Scientist: The target is a DM13 domain-containing protein: MSATMQGTFQSLADATTGTATLEVNESGAVLQLEDMSTGPGKDLRVMLSPGTLAARAGGELEVSSTKMIEIGPFRAGATQRFVMDSQMWTAMEEPVRSVLIYDYSAKNTRGAAALSDQK

The starting binder is a nanobody: QVQLVESGGGLVQVGGSLRLSCVVSGSFFRVLNVGWYRQAPGKRREMVADIKSDGSTKYAGSVKGRFTISRDNAKKTSYLQMNNVKPEDTGVYYCRLWGPLEYWGQGTQVTVSS

Predicted starting complex, target first:
Amino acid sequence: MSATMQGTFQSLADATTGTATLEVNESGAVLQLEDMSTGPGKDLRVMLSPGTLAARAGGELEVSSTKMIEIGPFRAGATQRFVMDSQMWTAMEEPVRSVLIYDYSAKNTRGAAALSDQK
Amino acid sequence: QVQLVESGGGLVQVGGSLRLSCVVSGSFFRVLNVGWYRQAPGKRREMVADIKSDGSTKYAGSVKGRFTISRDNAKKTSYLQMNNVKPEDTGVYYCRLWGPLEYWGQGTQVTVSS
């Protein structure tokens, strides 16, 4: 038995597209990224965040938290999977609410997917 | 899909004891952290205790030494043993599951009378 959360990437600092699916099961969790694209960069990472996406005055989206946990390097393309165990969640003090594509070189978030229950 | 049902609340005299239970429907209880929170009227909900998936525990200073949190993964249940209760322990107590996901229960009222 498992629980599934999904989100579609919204562009923040750079055009970013794709989807994220986070599946939780008895062993831990799997994050799957699909159809991912963003601009070129040498040090892009996939992060989990307790932040949500919210519009600022003026309509610009931002992630509501600066906290993040790196889970691995980002690669654009059809599919990328990250397997995680429950000790990762023990290190987090808050639940996962979004997935970020973080650019270490620019020190900003290129795009983010807010996770919600499937359907 | 996941439901949390708290029980065991009620009226208790100052200095008494009460045991709260949080029963979870769903198969991934073992991979989630459990927390107990409380909210008195007009105040913010505050952490009381948590017990993580690895068994480690943390308590608010106001309850340390008096309350004990535990979990039973086979029963998908967390317990909050409240001993030597004080008037300031009055409030609605909520069970929280968190980790990759977050779920809250509906809460159970605890009222401490003198």

Where is the site?

Colleague: It spans the target's N-terminal residues, a strand and loop from Leu22 to Ala29, a helix from Ser86 to Thr90, and the loop running on to Val96. Numbering is sequential along each chain, not an antibody scheme. Every structure and every gain, loss or neutral result here is computed rather than measured.

Scientist: What do S53V in CDR2 and G99Q in CDR3 do?

Colleague: The starting binder has no reliable pose, so its contacts are unknown. The pair is predicted to be damaging. The candidate cannot be placed either, leaving no structural explanation.

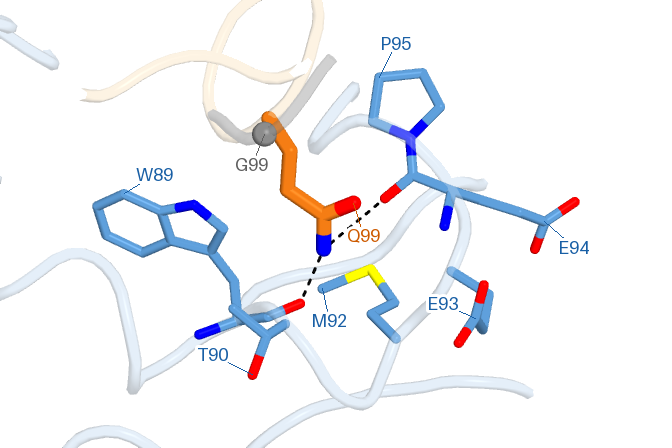
G99Q near target Trp89, Thr90 and Glu93, with the old side chain gray, the new one orange and target residues blue. The close-ups each come from a single predicted structure, whose polar contacts are dashed; the description keeps to bonds found in a majority of the models.

Scientist: And P100Q with E102W, both in CDR3?

Colleague: Predicted affinity decreases relative to the start. These edits remove a rigid proline and a negative charge, but the binding mode stays uncertain.

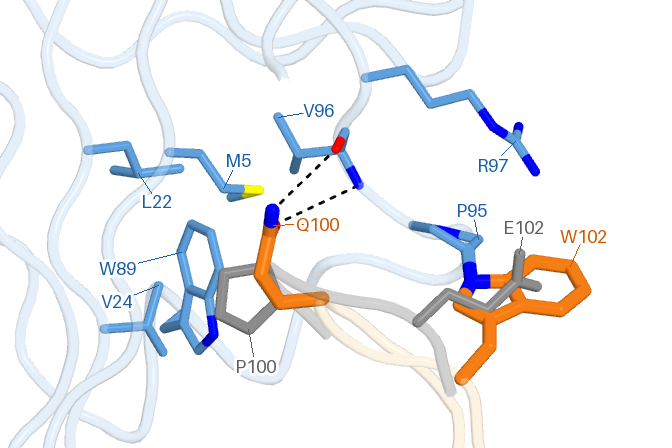
P100Q and E102W near target Leu22, Val24, Pro95 and Val96.

Scientist: Suppose those positions become positive, with P100R and E102K?

Colleague: That is predicted to be damaging too. Although the site has acidic residues, the added charge yields no settled pose.

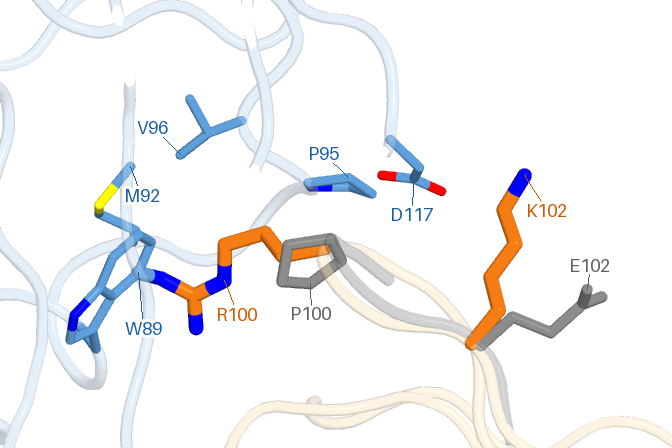
P100R and E102K near target Trp89, Pro95 and Asp117, with the old binder laid onto the new pose.

Scientist: What about positive charges in CDR1, F28K and V31R?

Colleague: With these two hydrophobic side chains replaced, predicted affinity decreases. There are no dependable contacts to say why.

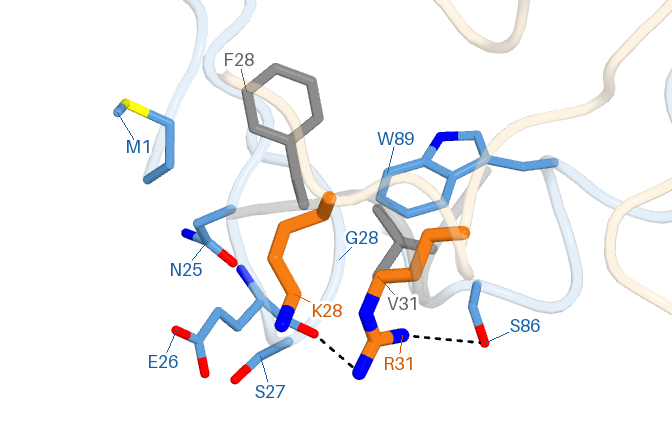
F28K and V31R near target Asn25, Glu26 and Ser27.

Scientist: And F28W alone, a larger aromatic?

Colleague: It is predicted to be damaging, with the placement still unresolved. The start remains the running best.

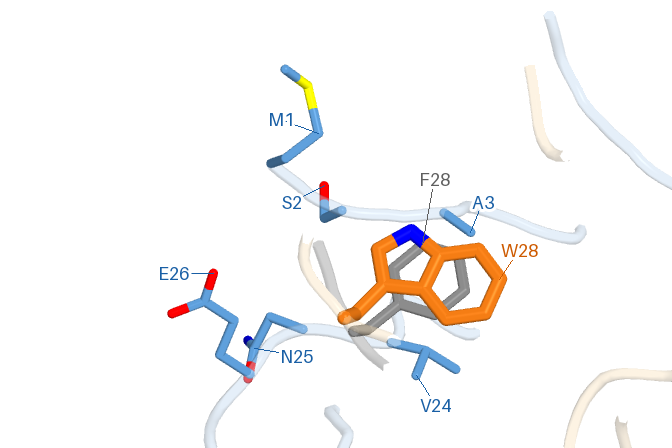
F28W near target Val24, Asn25 and Glu26.

Scientist: How about F28Y, adding a hydroxyl, with L101F, adding a ring in CDR3?

Colleague: Predicted affinity increases greatly, and both edits are carried forward. A clear pose appears, with binder Tyr28 against target Val24, Asn25 and Glu26, and binder Phe101 on target Ala3, Thr4, Met5, Leu22 and Val24. The rings plausibly anchor both loops around a largely hydrophobic patch, though neither edit can take the credit alone.

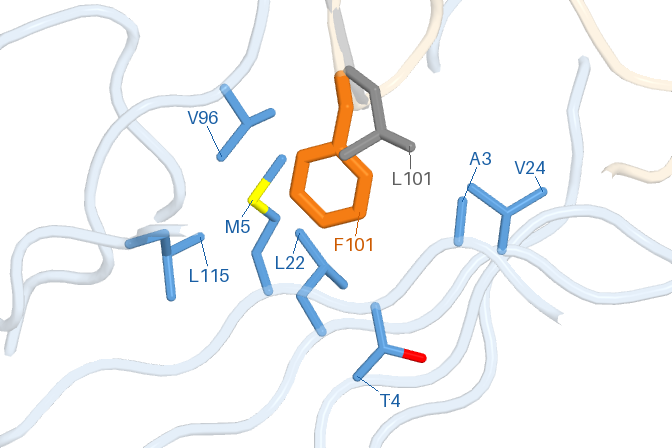
L101F near target Ala3, Met5, Leu22 and Val24.

Scientist: From there, what do R30S and P100F do?

Colleague: Binder Arg30 hydrogen-bonds to the backbone of target Glu26. Binder Pro100 rests on target Leu22, Val24, Ala29, Trp89 and Val96, with a backbone hydrogen bond to the last. Replacing both is predicted to be damaging. Ser30 only grazes target Glu26, while Phe100 reaches target Met84, Ser86 and Met88. The pose shifts, and binder Val31 leaves target Ser27 and Gly28. Either the lost arginine bond or the ring's bulk could be responsible.

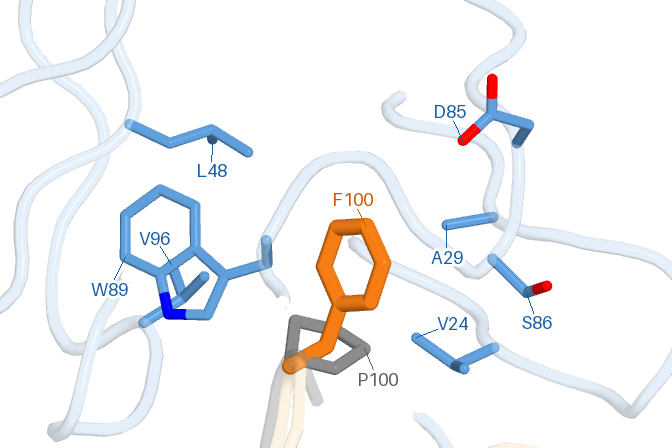
P100F near target Val24, Ala29, Ser86 and Trp89.

Scientist: What about S53Y?

Colleague: Binder Ser53 just brushes Ser86 and Thr90 on the target helix. The edit is predicted to be advantageous and joins the running best. Tyr53 lies against target Ser86, Gln87 and Thr90, probably filling space that serine cannot. Nearby hydrogen bonds rearrange: for example, binder Val31 gains one to target Ser86, while binder Lys52 loses one to target Thr90.

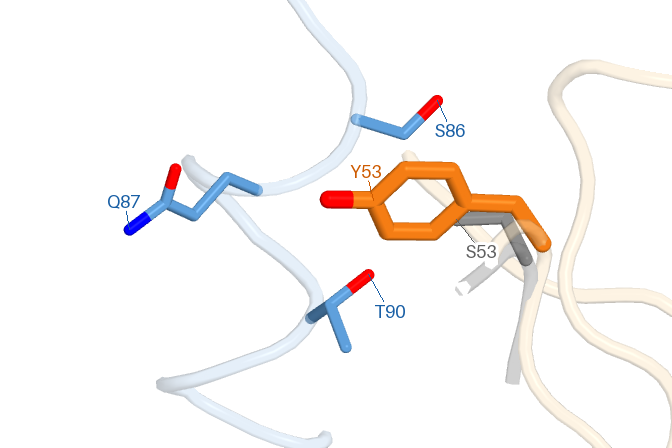
S53Y near target Ser86, Gln87 and Thr90.

Scientist: What if both new tyrosines change, with Y28L and Y53R?

Colleague: Binder Tyr28 covers target Val24 to Glu26, and Tyr53 covers the helix. Predicted affinity decreases sharply, and the pose is no longer reliable. Losing aromatic packing in two places is a likely cause, but this candidate cannot separate them.

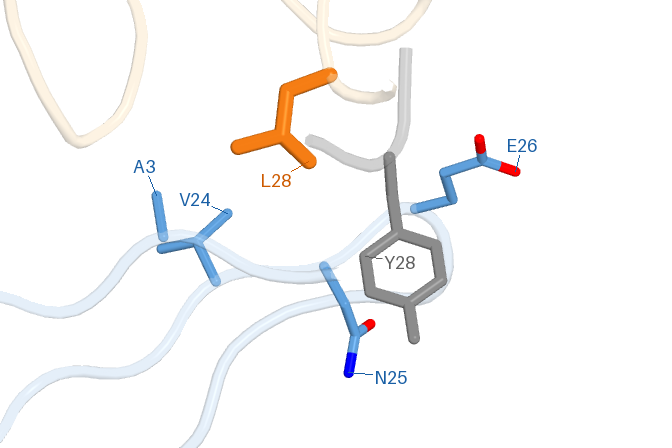
Y28L near target Ala3, Val24, Asn25 and Glu26.

Scientist: And R30S with Y53S?

Colleague: Binder Arg30 holds the target's Glu26 backbone, while Tyr53 sits on the helix. The pair is predicted to be very damaging. Ser30 makes no lasting contact, and Ser53 scarcely reaches target Ser86. The drop is larger than the earlier gain from S53Y, suggesting that Arg30 contributes too.

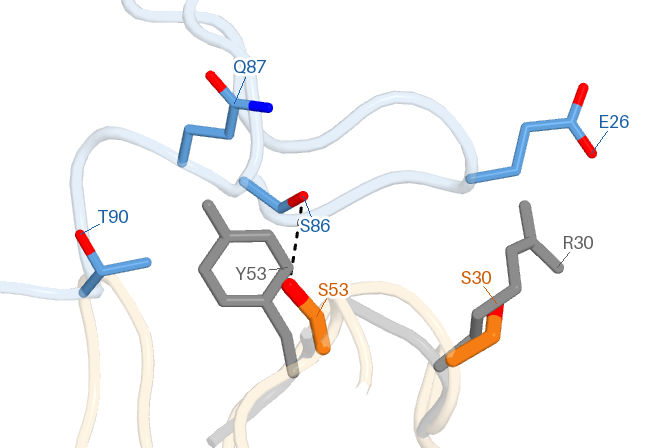
R30S and Y53S near target Glu26, Ser86, Gln87 and Thr90.

Scientist: What does P100F do by itself?

Colleague: Binder Pro100 touches target Leu22, Val24, Trp89 and Val96. Predicted affinity decreases steeply, and the binder cannot be placed with confidence. In this background, the loop may need proline's rigidity or compact shape.

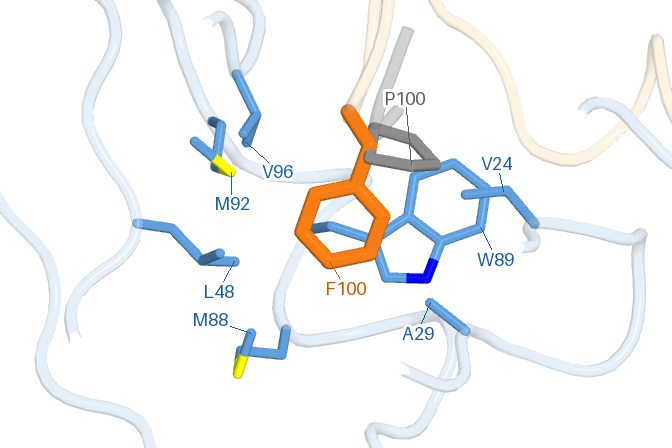
P100F near target Val24, Ala29, Trp89 and Val96.

Scientist: How about W98K in CDR3?

Colleague: Binder Trp98 leans on target Thr90 and Glu93. The edit is predicted to be tolerated, with little change, so the running best keeps tryptophan. Lys98 meets target Glu94 and hydrogen-bonds to the target's Met92 backbone, while binder Gly99 loses a bond to target Trp89. Gains and losses seem to cancel.

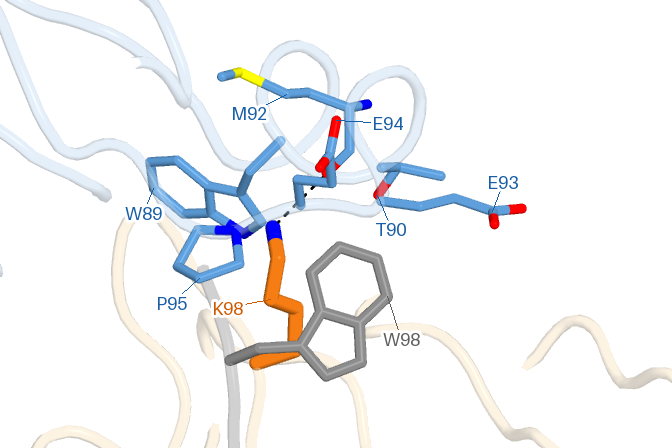
W98K near target Thr90, Met92, Glu93 and Glu94.

Scientist: And Y28L on its own?

Colleague: Binder Tyr28 lies along target Val24, Asn25 and Glu26. Leucine is predicted to be severely damaging, and no dependable pose remains. Hydrophobicity alone appears insufficient here, so tyrosine's flat ring, its hydroxyl or both probably matter.

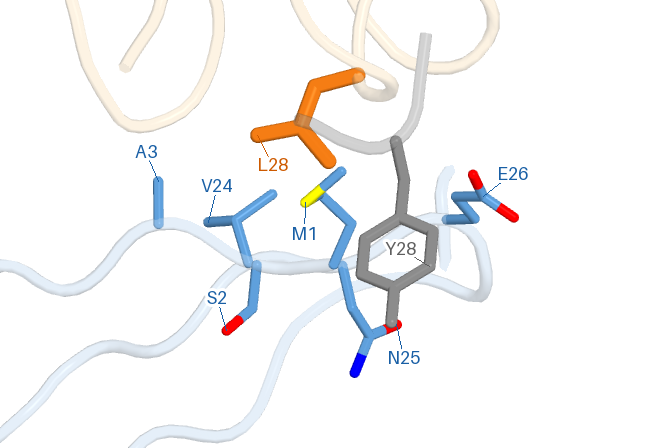
Y28L near target Ser2, Val24, Asn25 and Glu26.

Scientist: What about moving a hydroxyl within CDR3, with F101Y and Y103F?

Colleague: Binder Phe101 occupies the patch around target Met5. Binder Tyr103 touches target Met1 and Ser2, hydrogen-bonding to the latter's backbone. Predicted affinity decreases. Tyr101 keeps most of the packing and bonds to the backbones of target Met5 and Leu22, but Phe103 only skims target Ala3. The new bonds may not repay the cost of burying a hydroxyl and releasing the target's N-terminus.

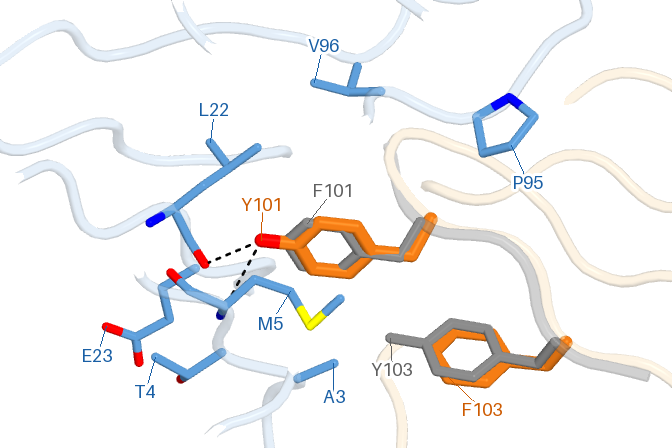
F101Y and Y103F near target Ala3, Met5 and Leu22.

Scientist: And Y28W with E102Q?

Colleague: Binder Tyr28 contacts target Val24 to Glu26, and binder Glu102 rests on target Pro95. Together the edits are predicted to be highly damaging, and the pose becomes uncertain. Tryptophan may be too bulky, consistent with F28W, although the lost charge could also matter.

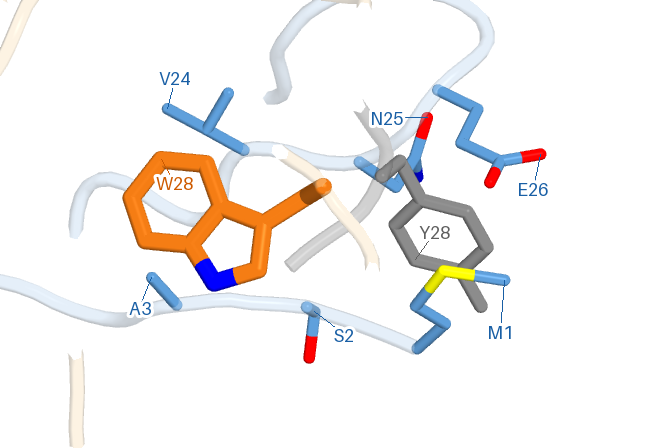
Y28W near target Ala3, Val24, Asn25 and Glu26.

Scientist: What happens with P100F and Y103R?

Colleague: Binder Pro100 sits among target Leu22, Val24, Trp89 and Val96, and binder Tyr103 against target Met1 and Ser2. Predicted affinity increases greatly, making this the running best. Phe100 now contacts target Val24, Gly28, Ala29 and Met84 to Ser86, and Arg103 forms a salt bridge with target Asp117. Binder Ser27 also gains hydrogen bonding to target Met1. Since P100F alone is predicted to be very damaging, Y103R makes the difference, perhaps by settling CDR3 where the ring fits. Its effect without Phe100 is unknown.

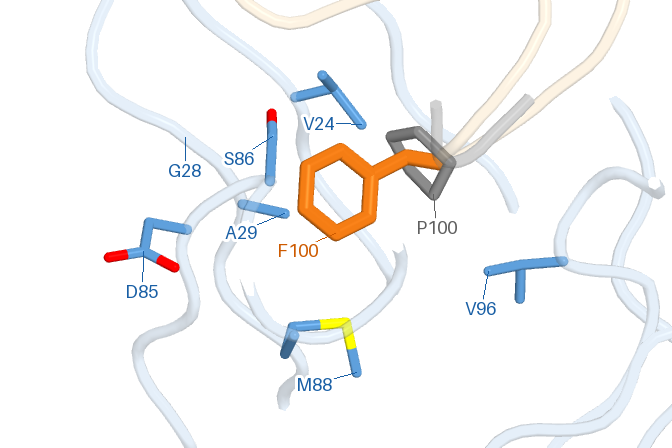
P100F near target Val24, Gly28, Ala29, Asp85 and Ser86.

Scientist: And Y53P with F101Y?

Colleague: Binder Tyr53 now touches target Ser86 and hydrogen-bonds to target Thr90, while binder Phe101 covers target Ala3, Met5 and Val24. Predicted affinity decreases sharply. Tyr101 keeps those partners, but Pro53 hardly meets target Ser86, and binder Arg30 and Val31 lose their hydrogen bonds to the target. A looser hold on the helix is a plausible cause, though the added hydroxyl may share the blame.

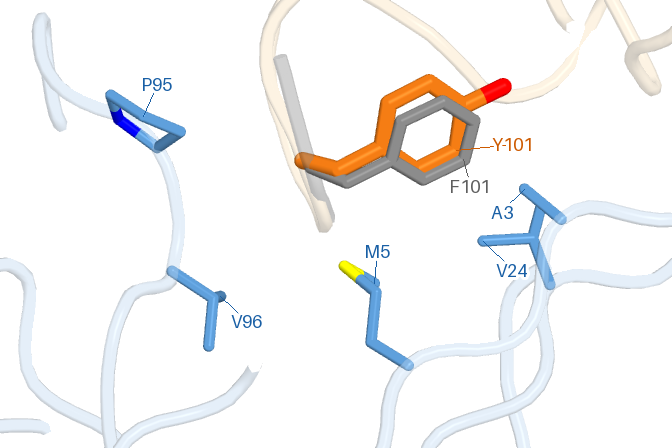
F101Y near target Ala3, Met5 and Val24.

Scientist: Which candidate is best overall?

Colleague: The one carrying F28Y, S53Y, P100F, L101F and Y103R, with a confidently modelled interface and predicted affinity far above the start: QVQLVESGGGLVQVGGSLRLSCVVSGSYFRVLNVGWYRQAPGKRREMVADIKYDGSTKYAGSVKGRFTISRDNAKKTSYLQMNNVKPEDTGVYYCRLWGFFERWGQGTQVTVSS

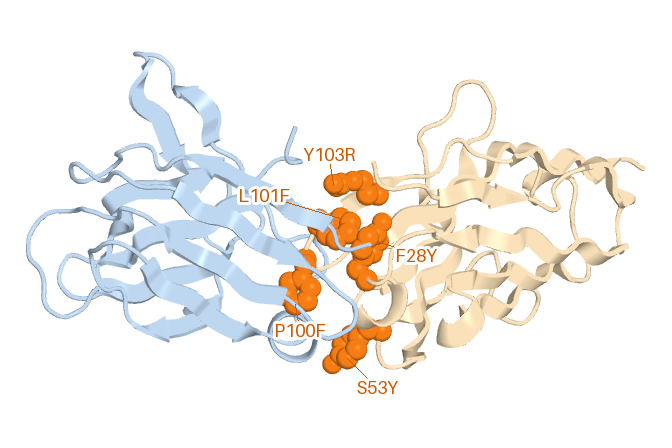
The whole final complex, with the target pale blue, the binder pale orange and side chains that differ from the start as orange spheres.

Scientist: So what does this target want from a binder?

Colleague: The predictions favor aromatic packing from all three binder loops: Tyr28 beside target Val24 and Asn25, Tyr53 on the helix at target Ser86 and Thr90, and Phe101 on target Ala3, Met5 and Val24. Binder Phe100 is favored only alongside Arg103, whose positive charge meets target Asp117.

Around that core, binder Arg30 seems worth keeping for its bond to target Glu26, and binder Lys52 and Lys58 form modelled salt bridges with target Glu93, though no edit probes them. Binder position 98 tolerates lysine as well as tryptophan.

The predictions argue against leucine or tryptophan at binder position 28 and, from paired edits only, against small residues at 53 or tyrosine at 101. They do not reward positive charge indiscriminately, and they favor judging CDR3 edits in combination, because a side chain's fit can depend on its neighbors.